# Editing a nanobody against a DUF4258 domain-containing protein

The target was a DUF4258 domain-containing protein from Actinomycetota.

Target sequence: MESEPIILDSAHRHGVTDAAMLHALRYPVRHFVQDDAMTMFIGPDETGILVEVGVIEWHGVIAIAHAMRPARSKYLR

Starting nanobody, numbered sequentially along the chain: QVQLVESGGGLVQAGGSLRLSCAASGIIFPLSSMAWYRQDPGKQRALVARISFSGSTDYDDSVKGRFTISRDNAKNTVHLQMNSLKPEDTAVYYCNADDLLTGESYWGQGTQVTVSS

Folding the sequences together gives this model.
Amino acid sequence: MESEPIILDSAHRHGVTDAAMLHALRYPVRHFVQDDAMTMFIGPDETGILVEVGVIEWHGVIAIAHAMRPARSKYLR
Amino acid sequence: QVQLVESGGGLVQAGGSLRLSCAASGIIFPLSSMAWYRQDPGKQRALVARISFSGSTDYDDSVKGRFTISRDNAKNTVHLQMNSLKPEDTAVYYCNADDLLTGESYWGQGTQVTVSS
């Protein structure tokens, strides 16, 4: 059985839907490590708008801790 | 289609070194936990070393201080540097990838490491 990532309340602070976060993680166009062991992924939501999704690892599973739509322009250069 | 291809195995004298490499394709490598397992005849595969997508490592106690796992996300490769090899390190070594988004697990075909005394 496939497991879905845990989506923390902090990931919802900017109104990004769970579906948009998961879509972006399945089709990432870029990624990079942020401070504090968060990995940022940039990818499109279902409508093609690029979103940023911050992912951390906790006990062998991933948790989405941050999301913003659209992705901030400094991550698109 | 996922493909994991191991290389770098072979015959080496005790005290020597080998470097195993695993090239991955068809996976979202930055969202994958990568590992090396070993298998002895008639036994289940046993974890040797793991490196998470974030770079955290975990080693079997028998290889700590002798083996080092590393990953190169730009080349989609994982490596196992095997130093101070002992005859008991002789086994088939398998590359493993766990996709942390889907929970799917993938395996290579294995590479033989043989350490002579």
């Amino acid at each position: 059985m496939e497991s879905e990532p845990i989506i923390l309340d902090s990931a919802h602070r900017h109104g990004v839907t769970d579906a948009a976060m998961l879509h972006a993680l399945r089709y990432p166009v870029r990624h990079f490590v942020q401070d504090d062991a968060m990995t940022m992924f940039i990818g499109p939501d279902e409508t093609g708008i690029l979103v940023e999704v911050g992912v951390i690892e906790w006990h062998g599973v991933i948790a989405i801790a941050h999301a913003m739509r659209p992705a901030r322009s400094k991550y698109l250069r | 289609q996922v493909q994991l291809v191991e290389s770098g195995g072979g015959l080496v004298q005790a005290g020597g070194s080998l470097r195993l490499s695993c090239a991955a394709s068809g996976i979202i490598f930055p969202l994958s936990s990568m590992a090396w397992y070993r298998q002895d005849p008639g036994k289940q595969r046993a974890l040797v070393a793991r490196i998470s997508f974030s770079g955290s490592t975990d080693y079997d106690d028998s290889v700590k201080g002798r083996f080092t796992i590393s990953r190169d996300n730009a080349k989609n490769t994982v490596h196992l540097q095997m130093n101070s090899l002992k005859p008991e390190d002789t086994a088939v070594y398998y590359c493993n990838a766990d996709d942390l988004l889907t929970g799917e697990s993938y395996w290579g075909q294995g590479t033989q490491v043989t350490v002579s005394s």

All structures here were computed, and every effect on binding reflects how a structure prediction model judged the interface, with nothing measured.

## Step 1: T102Y

The binder's T102, in CDR3, only grazed the target's E2 and S3. Changing it to tyrosine came out behind in the prediction. The model could no longer place the binder reliably, perhaps because a large ring fitted poorly beside the target's N-terminus. The starting design remained the baseline.

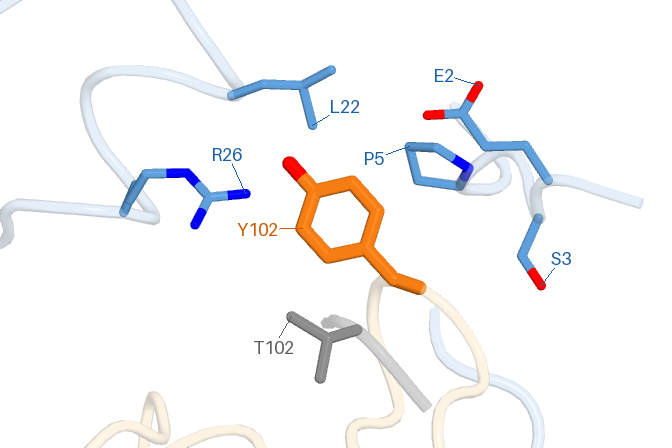
T102Y near target E2, S3 and R26, with the old side chain gray, the new one orange and target residues blue. Each close-up shows one of several predicted models, with close polar atoms joined by dashes; a bond that most other predictions lack is treated as absent in the text.

## Step 2: L31I

In CDR1, the binder's L31 rested against target L25 and F41. The calculation rated isoleucine about level, and the baseline kept leucine. I31 held on to F41 but traded L25 for I62, plausibly an even exchange of hydrophobic partners.

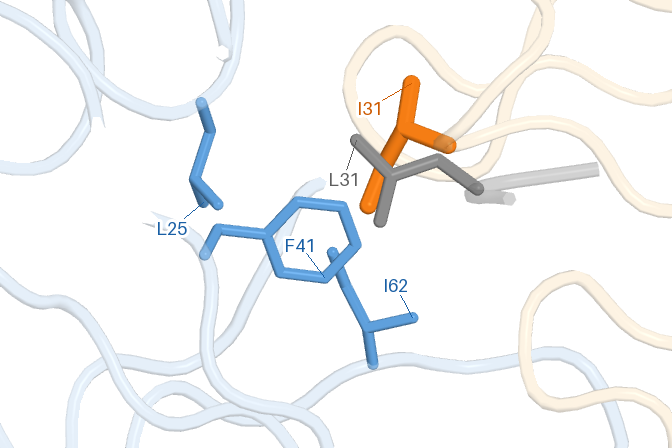
L31I with target L25, F41 and I62.

## Step 3: F53I

The binder's F53, in CDR2, lay across target T39, V55, I56, E57 and I62. Isoleucine came out ahead in the prediction, and F53I entered the baseline.

I53 kept only E57 as a partner, with side-chain contact and a backbone hydrogen bond, while binder L100 also gained contact with E57. The smaller side chain may have let the loop settle against that glutamate, outweighing the lost ring contacts.

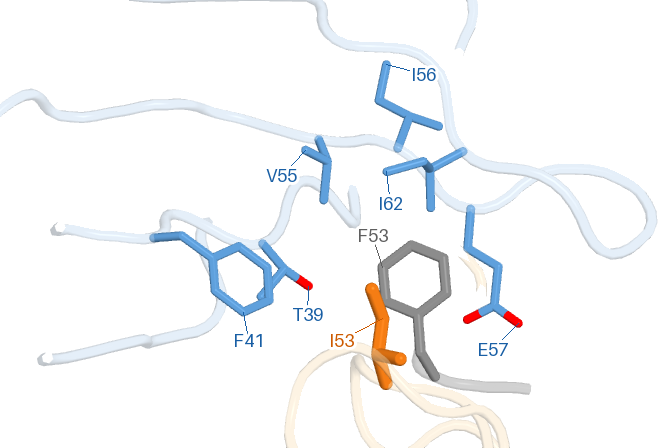
F53I with target T39, V55, I56, E57 and I62.

## Step 4: L31I

The same swap was tried on the new baseline, where binder L31 still touched target L25 and F41. Again the prediction was essentially unchanged, and leucine stayed. I31 met F41 and I62, and binder I53 lost its packing against E57. Either aliphatic shape seemed to suit this patch.

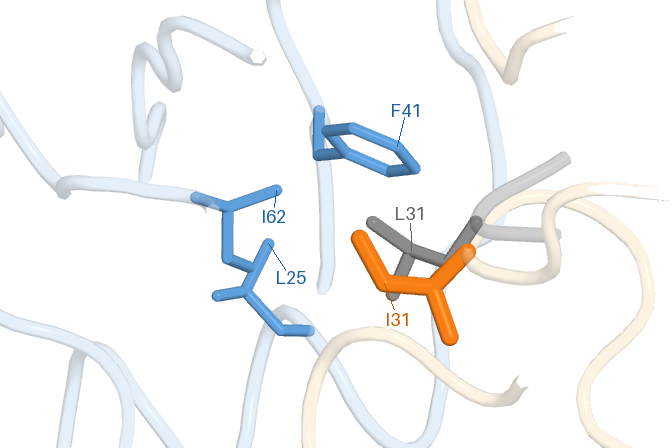
L31I with target L25, F41 and I62.

## Step 5: I28L+G103A

The binder's I28, in CDR1, sat against target R26 and P28, while G103 in CDR3 had no consistent partner. The calculation disfavored the pair, and it was dropped.

L28 retained P28 but lost R26, A103 brushed target S3, and binder S33 gained a hydrogen bond to E57. The cost could have come from losing R26 or from replacing a flexible glycine.

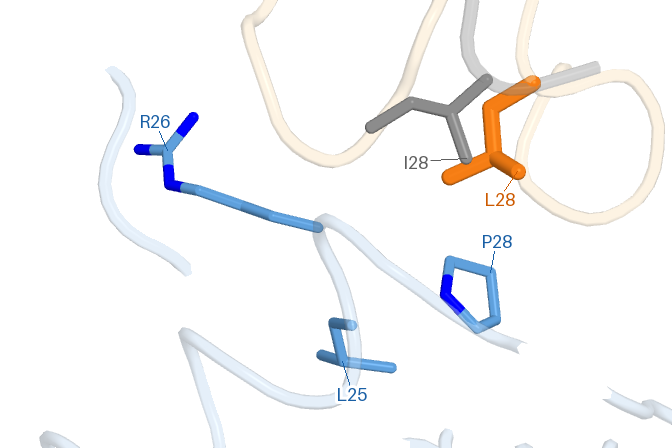
I28L with target L25, R26 and P28.

## Step 6: I28T+I53F

Here binder I28, against target R26 and P28, became threonine, and I53, hydrogen-bonded through its backbone to E57, reverted to phenylalanine. This came out behind in the prediction and was discarded. No dependable binding geometry emerged. The reversion undid an earlier gain, and threonine may also have weakened a nonpolar contact.

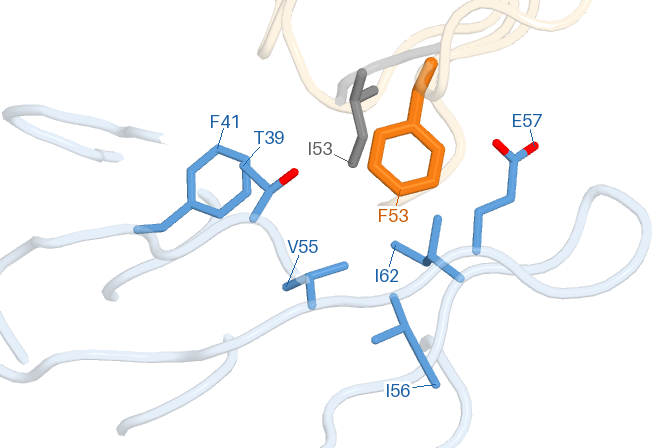
I53F with target T39, V55, E57 and I62.

## Step 7: T102S

Binder T102, with its light touch on target E2 and S3, was trimmed to serine. The prediction was about the same, so threonine stayed. S102 made the same glancing contacts, suggesting that the methyl group contributed little.

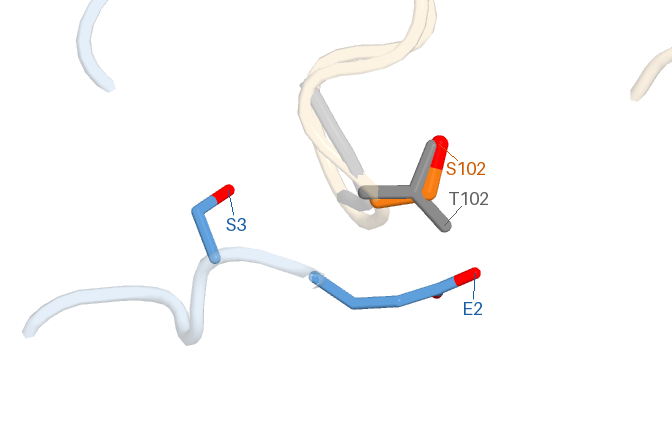
T102S with target E2 and S3.

## Step 8: S52T+I53F

Both edits fell in CDR2, where binder S52 now only skimmed target E57 and I53 lay against it. The calculation strongly disfavored the pair, and the baseline held.

The binder's placement became uncertain. This variant was simply the starting design plus S52T, and that design had a defined interface, so threonine's branch next to the backbone may have been awkward, at least beside F53.

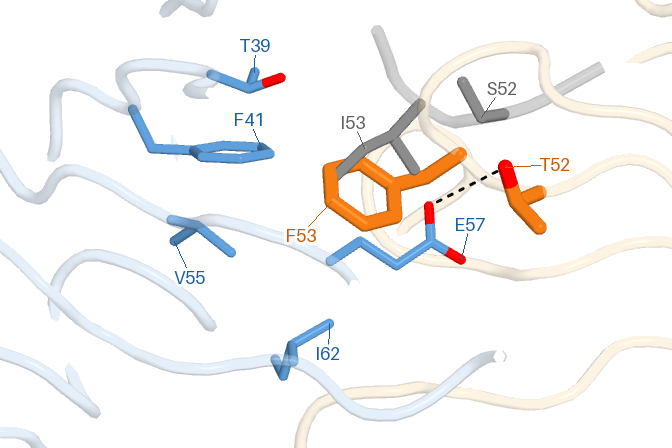
S52T+I53F with target T39, V55, E57 and I62.

## Step 9: I28K+P30L

In CDR1, binder I28 contacted target R26 and P28, and binder P30 nestled against target H31 and F41. The double edit came out far behind in the prediction and was rejected.

The model found no trustworthy arrangement. Lysine would bring a positive charge near R26, and leucine would remove proline's backbone restraint, but their effects could not be separated.

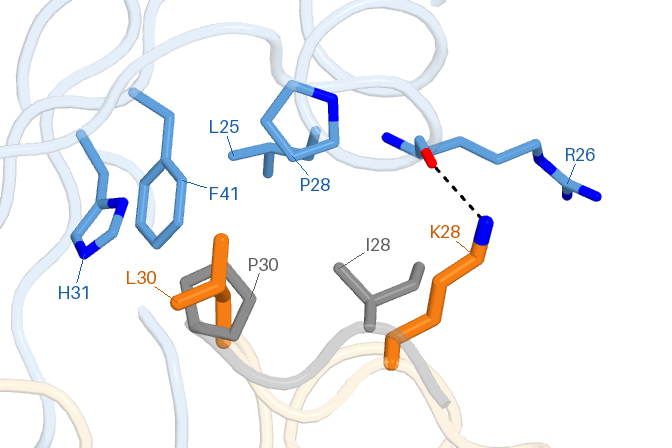
I28K+P30L with target R26, P28, H31 and F41.

## Step 10: I53T

Binder I53, which touched and hydrogen-bonded to target E57, became threonine. The calculation disfavored this heavily, and isoleucine stayed.

The complex was too uncertain to read contacts from. Threonine has the same backbone groups and is also beta-branched, so the missing ingredient was probably nonpolar bulk, which both isoleucine and phenylalanine supplied.

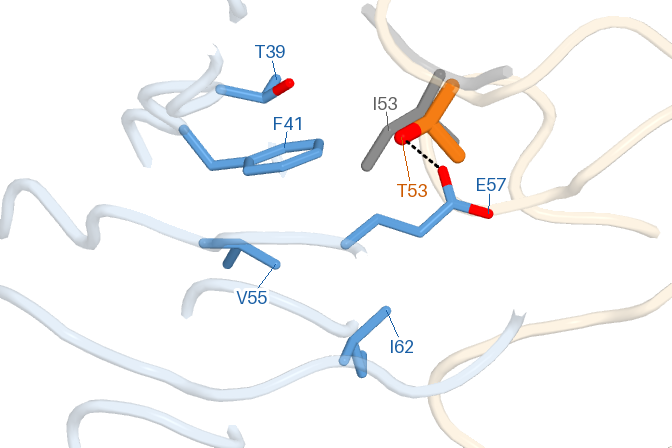
I53T with target T39, F41, V55, E57 and I62.

## Step 11: L101M+G103E

The binder's L101, in CDR3, lay against target P5, L25 and R26, whereas G103 made no steady contact. Together the edits fell far behind in the prediction, and neither was kept.

No reliable interface formed in the model. Methionine may have filled the site less well, or glutamate may have added unwelcome charge near the target's acidic N-terminus.

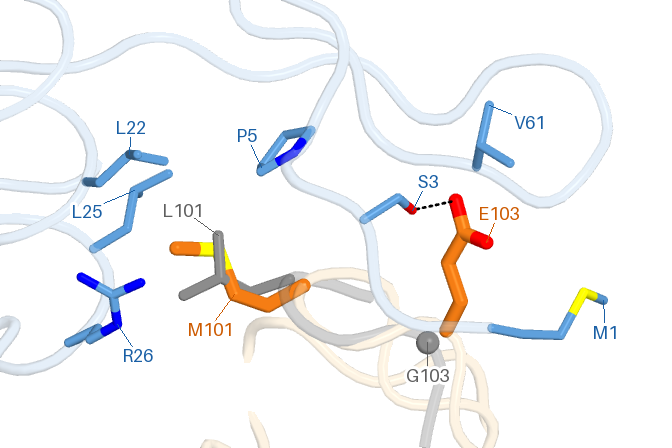
L101M+G103E with target S3, P5, L25 and R26.

## Step 12: P30Y

Binder P30, against target H31 and F41, was replaced with tyrosine alone. This was strongly disfavored by the calculation, so proline remained.

The model lost confidence in the docking. An aromatic residue can look attractive beside two rings, but proline's compactness or its hold on the CDR1 backbone probably mattered more.

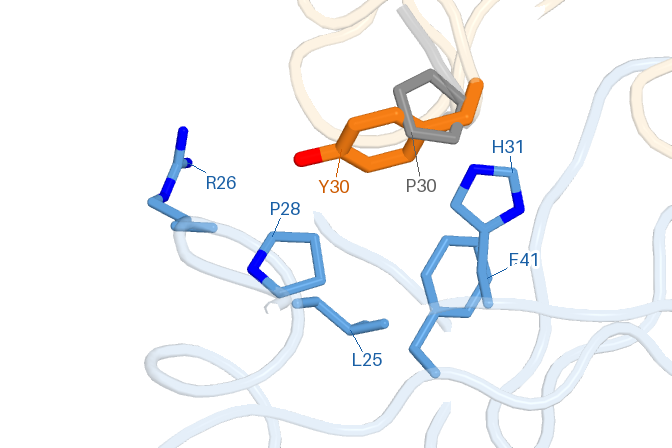
P30Y with target P28, H31 and F41.

## Step 13: I28T

The threonine edit was now tested by itself at binder I28, the partner of target R26 and P28. It came out behind in the prediction and was not adopted.

Binding geometry was again unresolved. A shorter, more polar side chain probably covered the proline ring and the arginine's hydrocarbon stem less well.

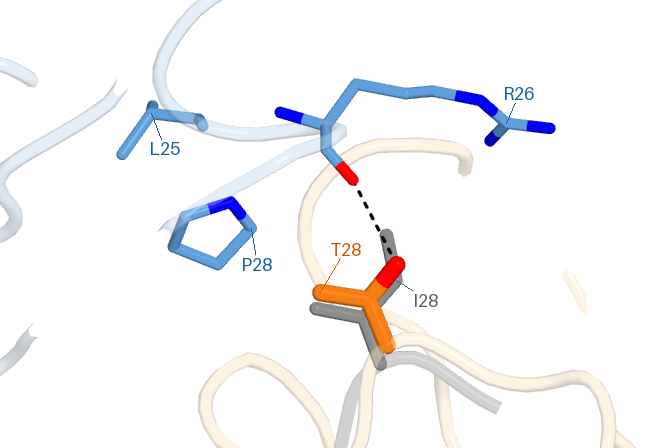
I28T with target L25, R26 and P28.

## Step 14: P30I+I53L

These edits replaced binder P30, next to target H31 and F41, and binder I53, next to E57. The calculation disfavored them by a wide margin, leaving the baseline intact.

The model gave no credible placement. Losing proline was a plausible cause, since every replacement there had fared badly, but I53L was never tested alone.

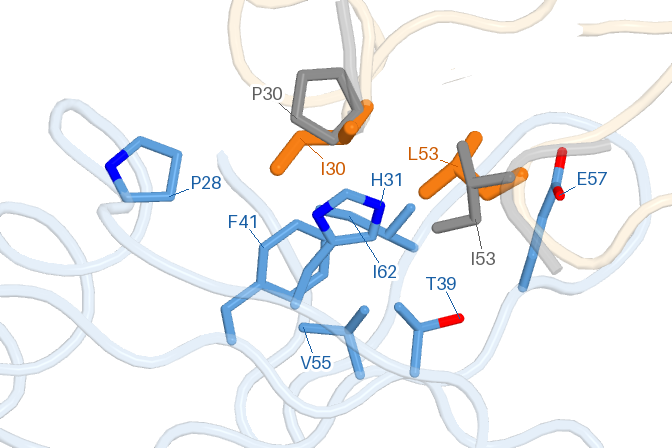
P30I+I53L with target H31, F41, V55 and E57.

## Step 15: S52K

Binder S52, in marginal contact with target E57, became lysine. The calculation favored this edit, and it joined the baseline.

K52 lay against E57, and binder S33 in CDR1 gained a hydrogen bond to the same glutamate. A long, unbranched, positive side chain plausibly suited this acidic spot, although no salt bridge was identified.

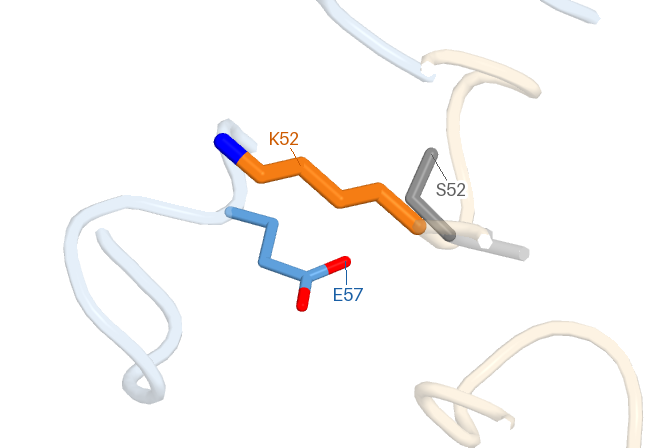
S52K with target E57.

## Step 16: D98L+E104R

In CDR3, binder D98 had no regular target partner, and E104 sat close to the like-charged target E2. The pair came out ahead in the prediction, and both edits were carried forward.

R104 contacted E2 and formed a salt bridge with it, L98 reached target G60, and binder L100 gained V61. Turning repulsion into attraction and adding nonpolar surface could each have helped, but neither edit was tested alone.

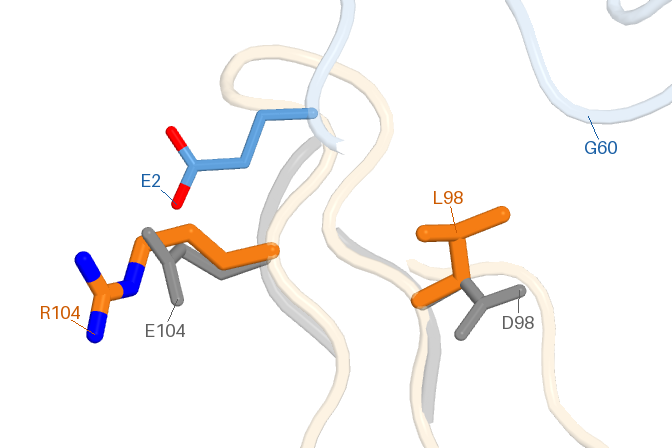
D98L+E104R with target E2 and G60.

## Step 17: L101K

Binder L101, against target P5, L25 and R26, was changed to lysine. It came out far behind in the prediction, and leucine was retained.

The binder no longer had a well-defined position. Lysine probably put a charge into a largely nonpolar site that was already bordered by the positive R26.

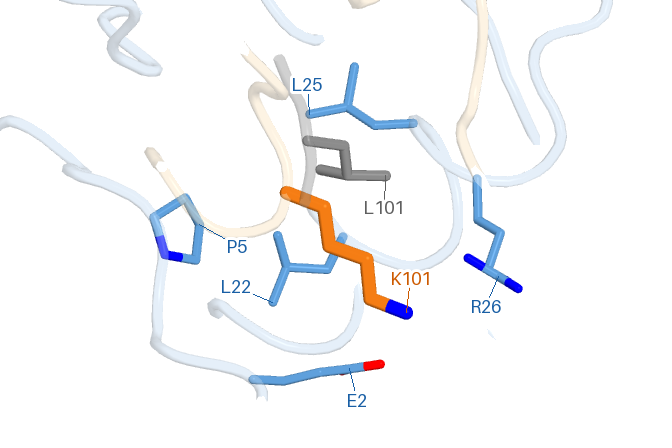
L101K with target P5, L22, L25 and R26.

## Step 18: R104K

Binder R104, salt-bridged to target E2, became lysine. The calculation showed no real change, and the baseline kept arginine. K104 still touched E2 without the salt bridge, suggesting that this exact pairing was not essential.

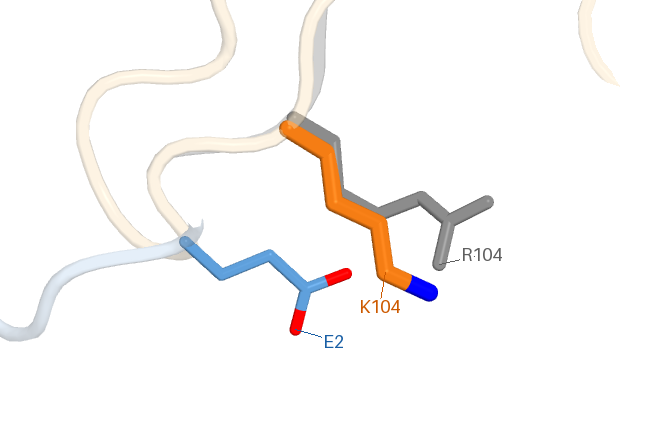
R104K with target E2.

## The final design

The best design carried S52K+F53I+D98L+E104R. It came out far ahead of the start in the prediction, with a confidently modelled interface that also included a hydrogen bond from framework N73 to target H31.

Final sequence: QVQLVESGGGLVQAGGSLRLSCAASGIIFPLSSMAWYRQDPGKQRALVARIKISGSTDYDDSVKGRFTISRDNAKNTVHLQMNSLKPEDTAVYYCNALDLLTGRSYWGQGTQVTVSS

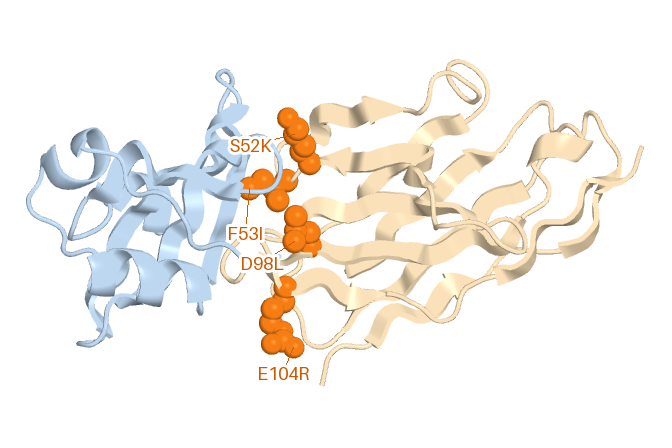
The final complex, with the target pale blue, the binder pale orange and side chains that differ from the start as orange spheres.

## What this target wants from a binder

The predictions favored keeping the nonpolar core: binder I28 against target R26 and P28, P30 against H31 and F41, and L101 against P5, L25 and R26. Binder position 31 accepted leucine or isoleucine beside F41. L100, never edited, spanned target E57, G60, V61 and I62.

Around target E57, the predictions favored lysine at binder position 52 and isoleucine at 53, with a supporting hydrogen bond from S33. Near target E2, arginine and lysine served about equally at position 104. The move away from glutamate there was favored together with leucine at 98, facing G60. Position 102 tolerated small side chains, either threonine or serine.

The clearest things to avoid, by these predictions, were tyrosine at binder positions 30 or 102, threonine at 28 or 53, and lysine at 101. Replacing G103 was disfavored too, though only ever alongside another edit. Overall, the calculations favored well-fitted aliphatic side chains on the hydrophobic surface and positive charges facing the target's glutamates.